Biochemist: A tyrosine sits on the target strand that this nanobody lies against. The target is a TlpA family protein disulfide reductase from Flavobacterium.

Target: MFINFWATWCPPCIAEMPSFQNLYANYQDKIIFLFVTTDSFEKANTFMNKENLTLPVYQSITNPPLEMESSTIPATFLIDKQGNIVLAKIGTANWNSDSFRGKLDQLLKK

Starting nanobody: DVQLQASGGGSVQAGGSLRLSCVASQNISSNALMGWYRQVPGSQRERVALILGGWGFSAGSVEGRFTISRDNAKNSIYLQMNNLKPEDSAVYYCRAFINGGYWGQGTQVTVSS

A model of the two together, with the target as the first chain:
């Protein structure tokens, strides 16, 4: 499971979304993706449509576990099939890199 | 194998509320990922809520009207559905993401205008 915290007012979050869109296109059938925002669904959906993005938007109903709390966005967590955090990244990254996809492929084999 | 039993569906008028329940036949890890999905005929199942341990998520398509919760002592998850709309009419399924995933039997929700 892949969890990204973002907001429509966050330029670093927006900067990484093209790489997320490419990753999502290749892994959406294998991995659950949650693009979690504190914005209203109306703002988030309007933004996604404007940018021609199809990333699945969610809101958190409860506070995250302490291990996944962050005061800074973008923040990204990868959770394995056993519920363990196997990656925690604060800040922007290239999510469609060969090295990251290689890591995902190894995790999916387990 | 784990058996999932979903219940709580029915007919309501628009603006009404329903609470769905899903009970597992065995103890499921408190950290297990579980969720609610819905399906109208001729469409794929749509994910409307997920819960990882006690951490719940609501999908954008339900606009904050649905709340997932978990009671580990009862091996159950719930979906509180408020301010229901006719477009919420569907068969609702629960899922446990264990050993490739298990689906519950669906429960019909019908919202009349």
């Amino acid at each position: 499971m892949f969890i990204n915290f973002w907001a429509t007012w966050c330029p670093p979050c927006i900067a990484e979304m093209p790489s997320f869109q490419n990753l999502y296109a290749n892994y959406q059938d294998k991995i659950i993706f949650l693009f979690v925002t504190t914005d209203s669904f109306e703002k988030a959906n309007t933004f996604m449509n404007k940018e021609n993005l199809t990333l699945p938007v969610y809101q958190s109903i409860t506070n995250p576990p302490l291990e996944m709390e962050s005061s800074t966005i973008p923040a990204t967590f990868l959770i394995d099939k056993q519920g363990n955090i196997v990656l925690a990244k604060i800040g922007t990254a290239n999510w469609n890199s060969d090295s990251f996809r290689g890591k995902l492929d190894q995790l999916l084999k387990k | 194998d784990v058996q999932l039993q979903a219940s709580g569906g029915g007919s309501v008028q628009a603006g009404g509320s329903l609470r769905l329940s899903c009970v597992a036949s065995q103890n499921i890890s408190s950290n297990a990922l579980m969720g609610w999905y819905r399906q109208v005929p001729g469409s794929q199942r749509e994910r409307v809520a997920l819960i990882l341990g006690g951490w719940g998520f609501s999908a954008g398509s339900v606009e904050g009207r649905f709340t997932i919760s978990r009671d580990n002592a009862k091996n159950s998850i719930y979906l509180q559905m408020n301010n229901l709309k006719p477009e919420d009419s569907a068969v609702y399924y629960c899922r446990a993401f264990i050993n490739g995933g298990y689906w519950g039997q669906g429960t019909q929700v019908t919202v009349s205008s």

Structural biologist: Every structure and outcome here is a prediction, and none rests on a binding measurement. Numbering is sequential, not by an antibody scheme. That tyrosine, target Y58, meets binder R47 and A59. The binder's CDR2 and adjoining framework form backbone hydrogen bonds with target V57, Q59 and I61.

Biochemist: Each mutant builds on the best design so far, the incumbent. What does G54H+G56Y+F57Y do in CDR2?

Structural biologist: It is far less likely to bind, by the model, and has no reliable placement. Binder G56 originally hydrogen-bonds to target I61 and T62. Large rings replacing glycines may crowd the loop, but the edits cannot be separated.

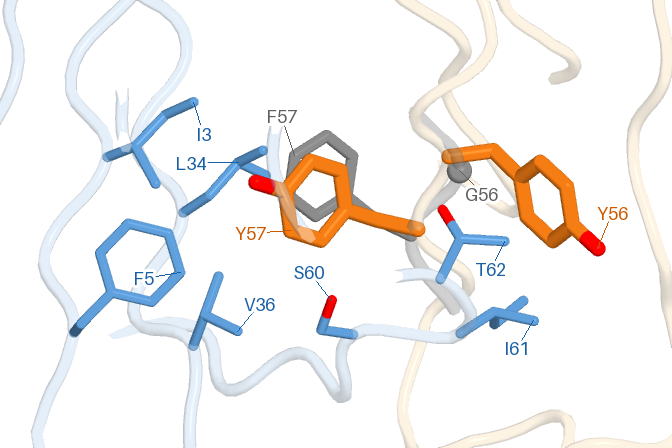
Binder edits F57Y and G56Y near target L34, V36, I61 and T62, with old side chains gray, new ones orange and target residues blue. Only one of the repeated predictions is pictured each time, with dashes for its possible hydrogen bonds; the text counts only contacts that most of the models share.

Biochemist: And L50W+W55E+F97L?

Structural biologist: Predicted binding is much weaker, with no dependable pose. Binder W55 normally lies against target I3, F5, P64, P65 and M68, a greasy pocket that probably suits a charged glutamate poorly.

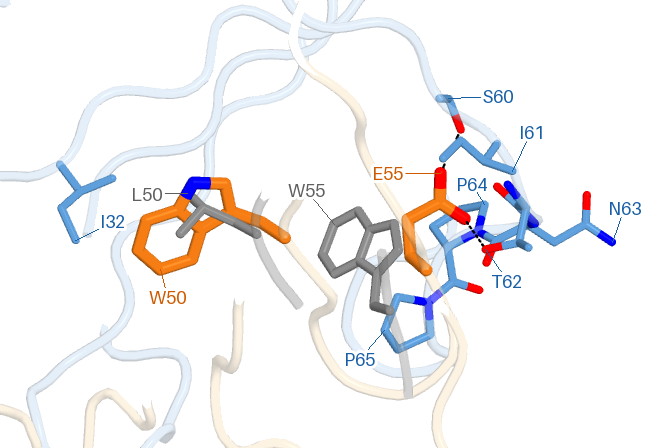
W55E and L50W near target I32, S60, P64 and P65.

Biochemist: What about W55I+G56S+F57M?

Structural biologist: The modelled interaction gets far weaker, and the complex is uncertain. Isoleucine cannot make the side-chain hydrogen bond that tryptophan offers target S60, which may contribute.

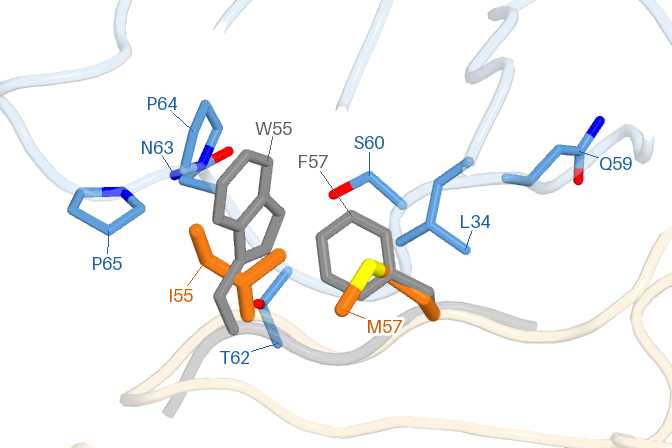
W55I and F57M, laid onto the earlier pose, near target L34, S60 and P64.

Biochemist: F57L alone?

Structural biologist: Predicted binding is stronger, so it becomes the incumbent. Phenylalanine touches target L34 and V36, whereas leucine touches V36 and Y58. Binder W55 now reaches target V36 and N63, perhaps because its smaller neighbour leaves room.

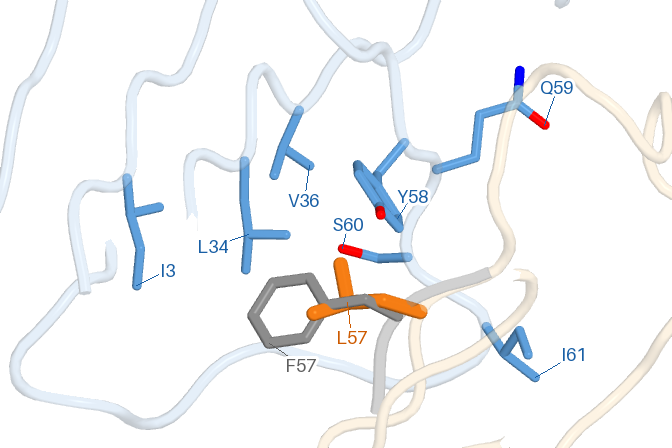
F57L beside target L34, V36 and Y58.

Biochemist: How does L50G+G56A fare?

Structural biologist: It is less likely to bind, by the model. Alanine keeps the hydrogen bonds to target I61 and T62, but glycine abandons leucine's contact with target L34. That lost hydrophobic packing is the likelier cause.

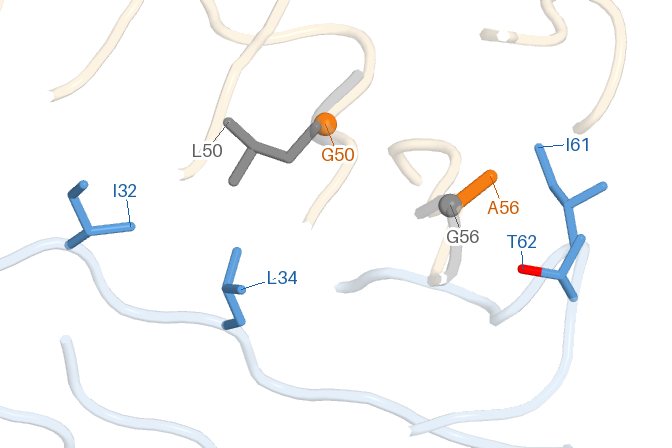
G56A and L50G near target I32, L34, I61 and T62.

Biochemist: Take W55Y+S58M.

Structural biologist: The modelled interaction gets stronger, and both edits carry forward. Tyrosine retains the hydrogen bond to target S60 and lies along T62 to P65, giving up I3, F5, V36 and M68. Methionine keeps serine's contacts with target Q59 and I61, while binder E63 picks up target S40 and F41. Neither edit can claim sole credit.

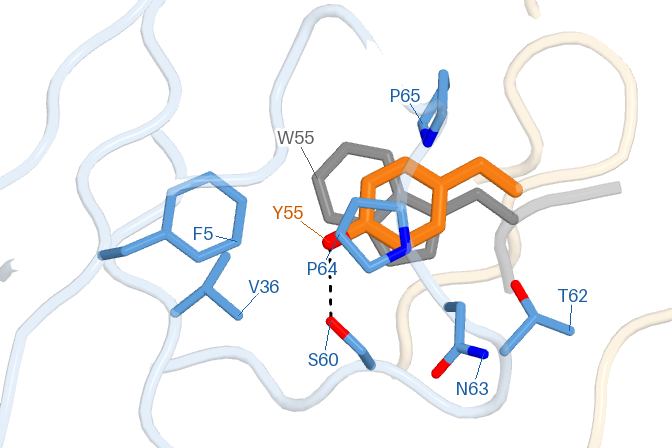
W55Y among target F5, S60, T62, N63, P64 and P65.

Biochemist: What of F97Y, in CDR3?

Structural biologist: Predicted binding is about the same, so the incumbent stays. Either ring rests against target I32, and the hydroxyl adds no evident contact.

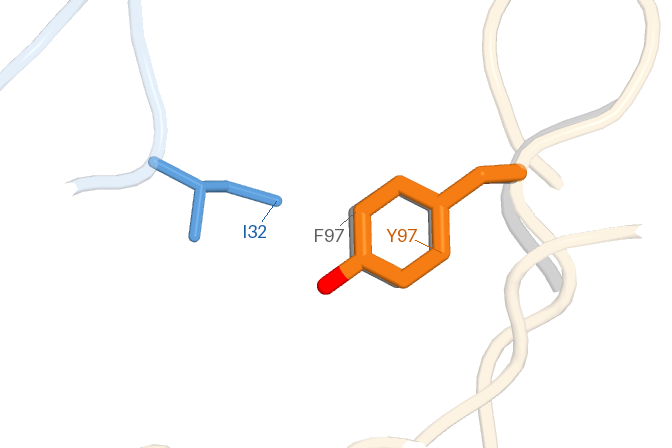
F97Y beside target I32.

Biochemist: L50M+Y55N+M58V?

Structural biologist: By the model, this mutant is much less likely to bind, and it finds no convincing position. Asparagine is probably too small to replace the ring against target P64 and P65, though the other edits could matter too.

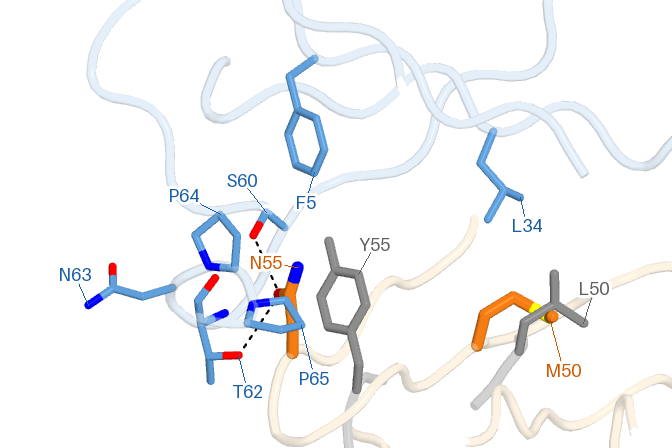
Y55N and L50M near target L34, S60, P64 and P65.

Biochemist: Suppose we make L57I+F97L.

Structural biologist: The modelled interaction hardly changes, and the pair is not kept. Binder residue 57 trades target V36 and S60 for L34 and Y58, while L97 only grazes target I32 and K81. Binder R47 regains a hydrogen bond to target Y58, so gains and losses may cancel.

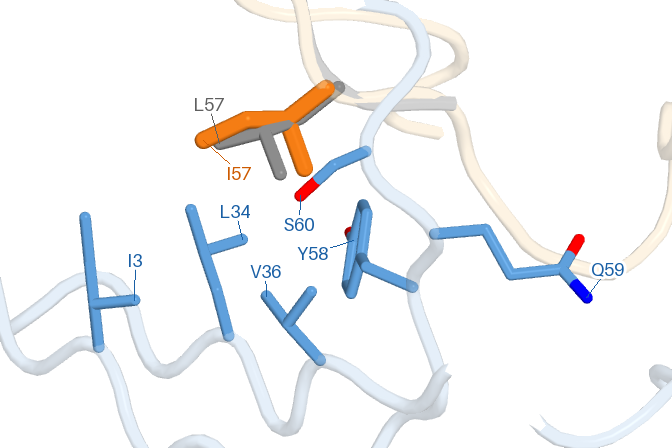
L57I near target L34, V36, Y58 and S60.

Biochemist: And L33T+G54T+G56M?

Structural biologist: Predicted binding holds level, leaving the incumbent in place. Binder T33, in CDR1, loses most of leucine's contact with target M1. Binder T54 and M56 preserve the glycines' backbone hydrogen bonds, and M56 adds packing against target T62.

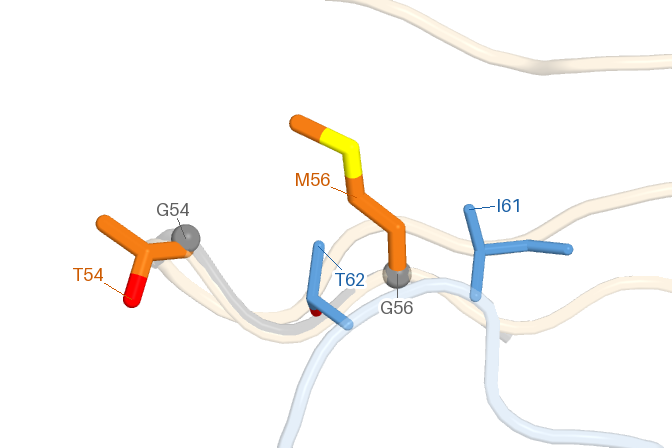
G56M and G54T beside target I61 and T62.

Biochemist: What does G54L do by itself?

Structural biologist: Predicted binding is essentially unchanged, so it is left behind. The backbone still bonds to target T62, and the new side chain finds no partner.

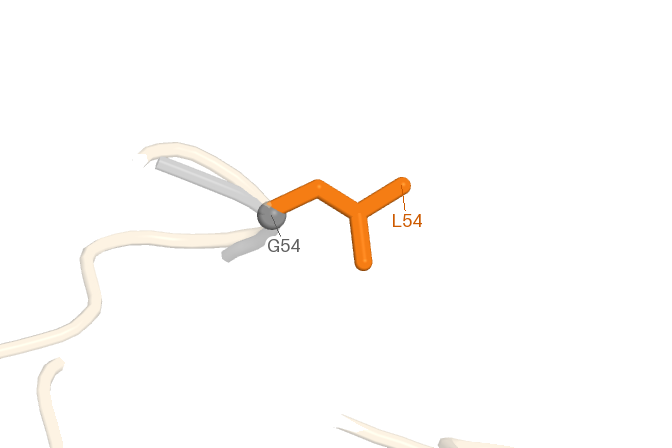
G54L, with no target residue close enough to draw.

Biochemist: How about L52I+L57Y+F97H?

Structural biologist: The modelled interaction gets much weaker. Binder I52 touches target M1, H97 stays on target I32, and Y57 adds target I3 and L34. Yet binder Y55 loses its hydrogen bond to target S60, and G54 its bond to target T62. The bulkier residue 57 may displace its neighbours.

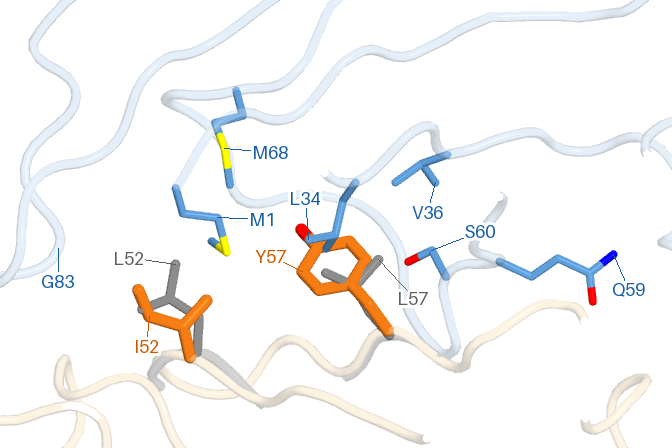
L57Y and L52I near target M1, L34, V36 and S60.

Biochemist: L50I+G56K+L57N?

Structural biologist: Predicted binding is far weaker, without a trustworthy pose. A polar asparagine may be a poor substitute for leucine against target V36, but no edit is isolated.

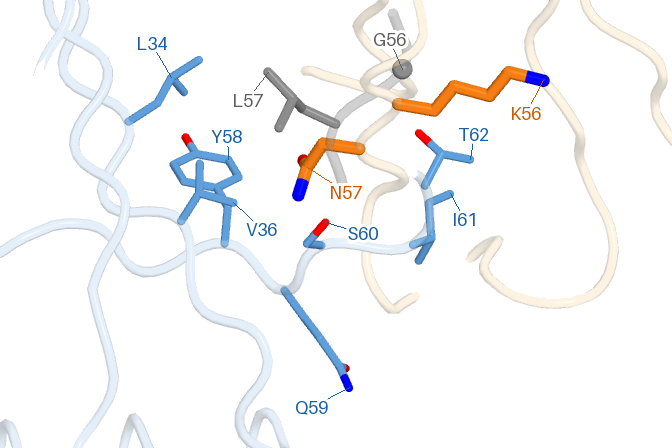
L57N and G56K near target V36, S60, I61 and T62.

Biochemist: What happens with L50I+G54S+L57Y?

Structural biologist: It is less likely to bind, by the model. Binder I50 retains target L34, S54 only brushes target T62, and Y57 extends to target L34 and Y58. Again binder Y55 lets go of target S60, supporting the idea that the two tyrosines compete for space.

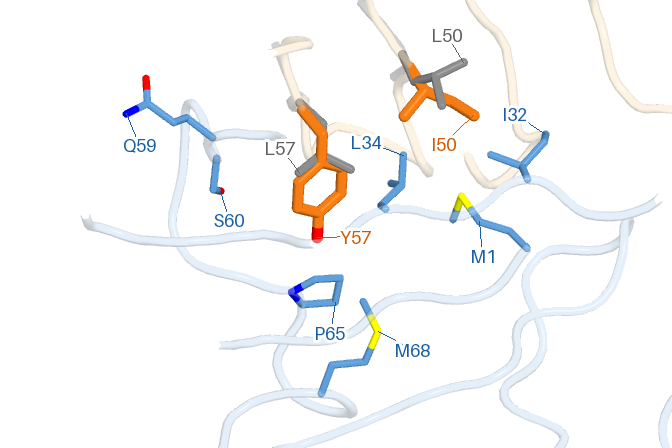
L57Y and L50I near target I32, L34 and S60.

Biochemist: And L33N+L57I+F97L?

Structural biologist: Predicted binding is stronger, making this the incumbent. Binder N33 leaves target M1 and skims G83, I57 lies against target Y58, and L97 against target I32. Binder L52 settles onto target M1, and Y55 reaches target M68. Since L57I+F97L alone is neutral, L33N appears to make the difference here, though its own contacts do not explain why.

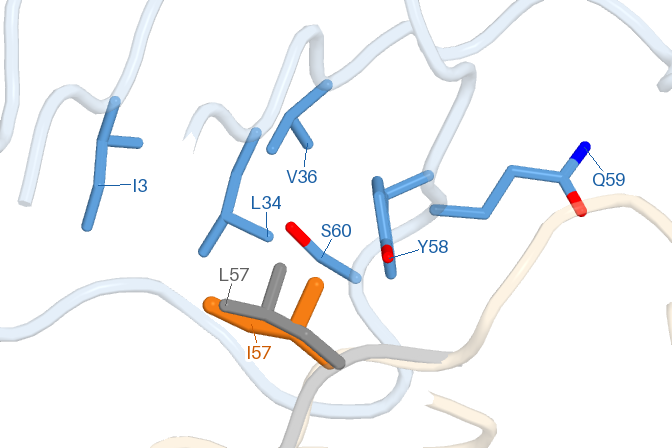
L57I near target L34, V36 and Y58.

Biochemist: What about L52T+G54N+Y55K?

Structural biologist: The modelled interaction gets far weaker, and the placement is unreliable. The edits remove both the leucine on target M1 and the ring between target F5, P65 and M68. Lysine's charge probably fits that pocket badly.

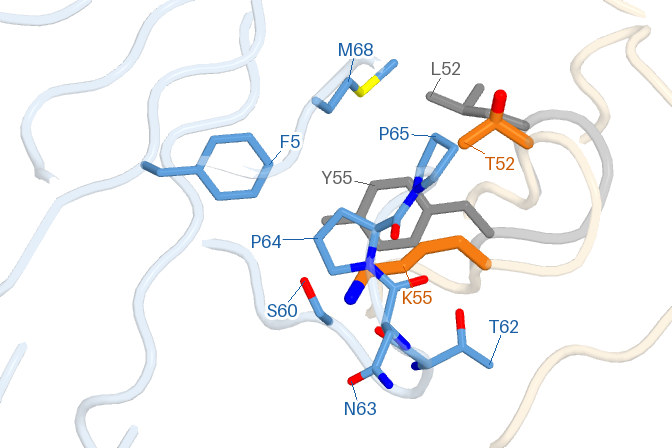
Y55K and L52T, laid onto the earlier pose, near target F5, S60, P65 and M68.

Biochemist: L50S on its own?

Structural biologist: This mutant is far less likely to bind, by the model. Leucine covers target M1 and L34, while serine scarcely reaches L34. Binder N33 and I57 pick up contacts there, apparently without replacing the hydrophobic bulk.

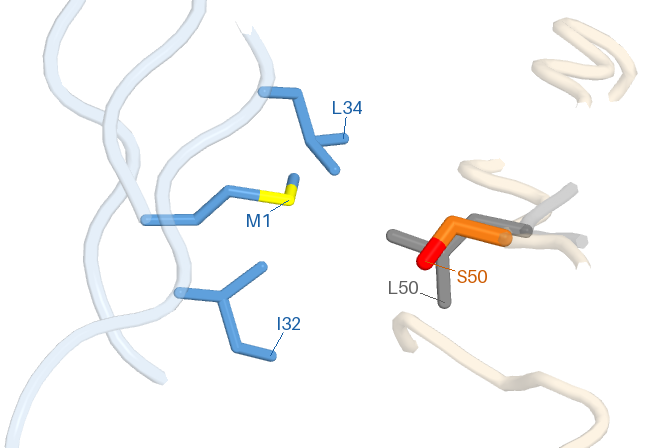
L50S beside target M1, I32 and L34.

Biochemist: And G56M on its own?

Structural biologist: Predicted binding is weaker. Methionine keeps the backbone bonds and adds contact with target T62, but binder Y55 loses target M68, perhaps through a loop shift. The earlier mutant containing G56M is neutral, so context seems to matter.

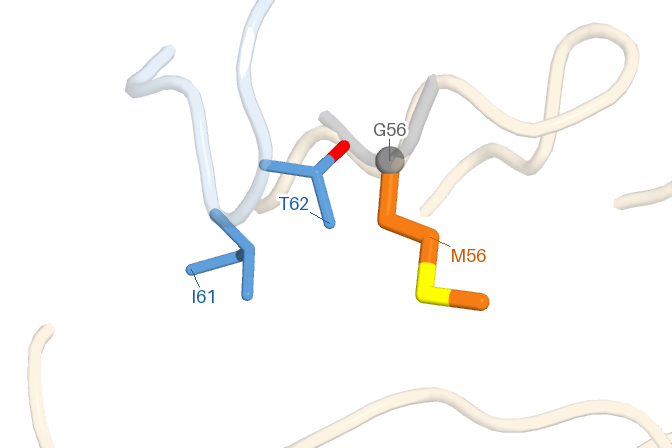
G56M beside target I61 and T62.

Biochemist: Which design comes out best overall?

Structural biologist: The one carrying L33N+W55Y+F57I+S58M+F97L. Its predicted binding is far stronger than at the start, and its interface is modelled with confidence.

Final nanobody: DVQLQASGGGSVQAGGSLRLSCVASQNISSNANMGWYRQVPGSQRERVALILGGYGIMAGSVEGRFTISRDNAKNSIYLQMNNLKPEDSAVYYCRALINGGYWGQGTQVTVSS

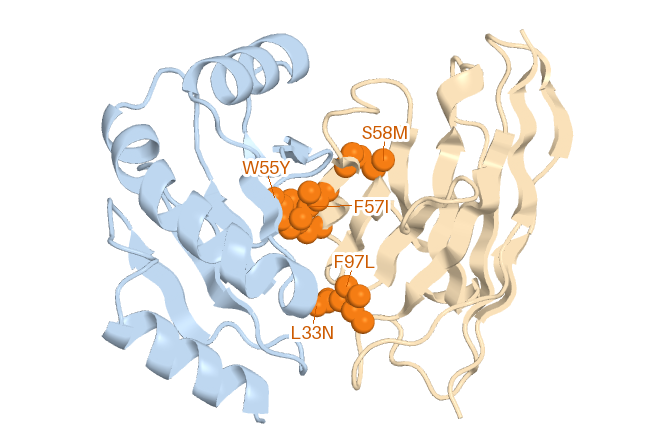
The final complex, with the target pale blue, the binder pale orange and side chains that differ from the start as orange spheres.

Biochemist: So what does this target want from a binder?

Structural biologist: The predictions favor backbone pairing of binder residues 56, 58 and 60 with target I61, Q59 and V57, flanked by binder R47 on target Y58 and E63 near target F41. They favor an aromatic hydrogen-bond donor at binder 55, reaching target S60 and the prolines, and leucine at binder 50, covering target L34. Leucine or isoleucine suits binder 57, and asparagine at binder 33 helps in the final background. Binder 97 takes several hydrophobic side chains, and 54 tolerates leucine. The predictions argue against shrinking binder 50 or putting methionine at 56 in the final design. Less certainly, because those edits come in groups, they disfavor tyrosine at 57 and non-aromatic residues at 55.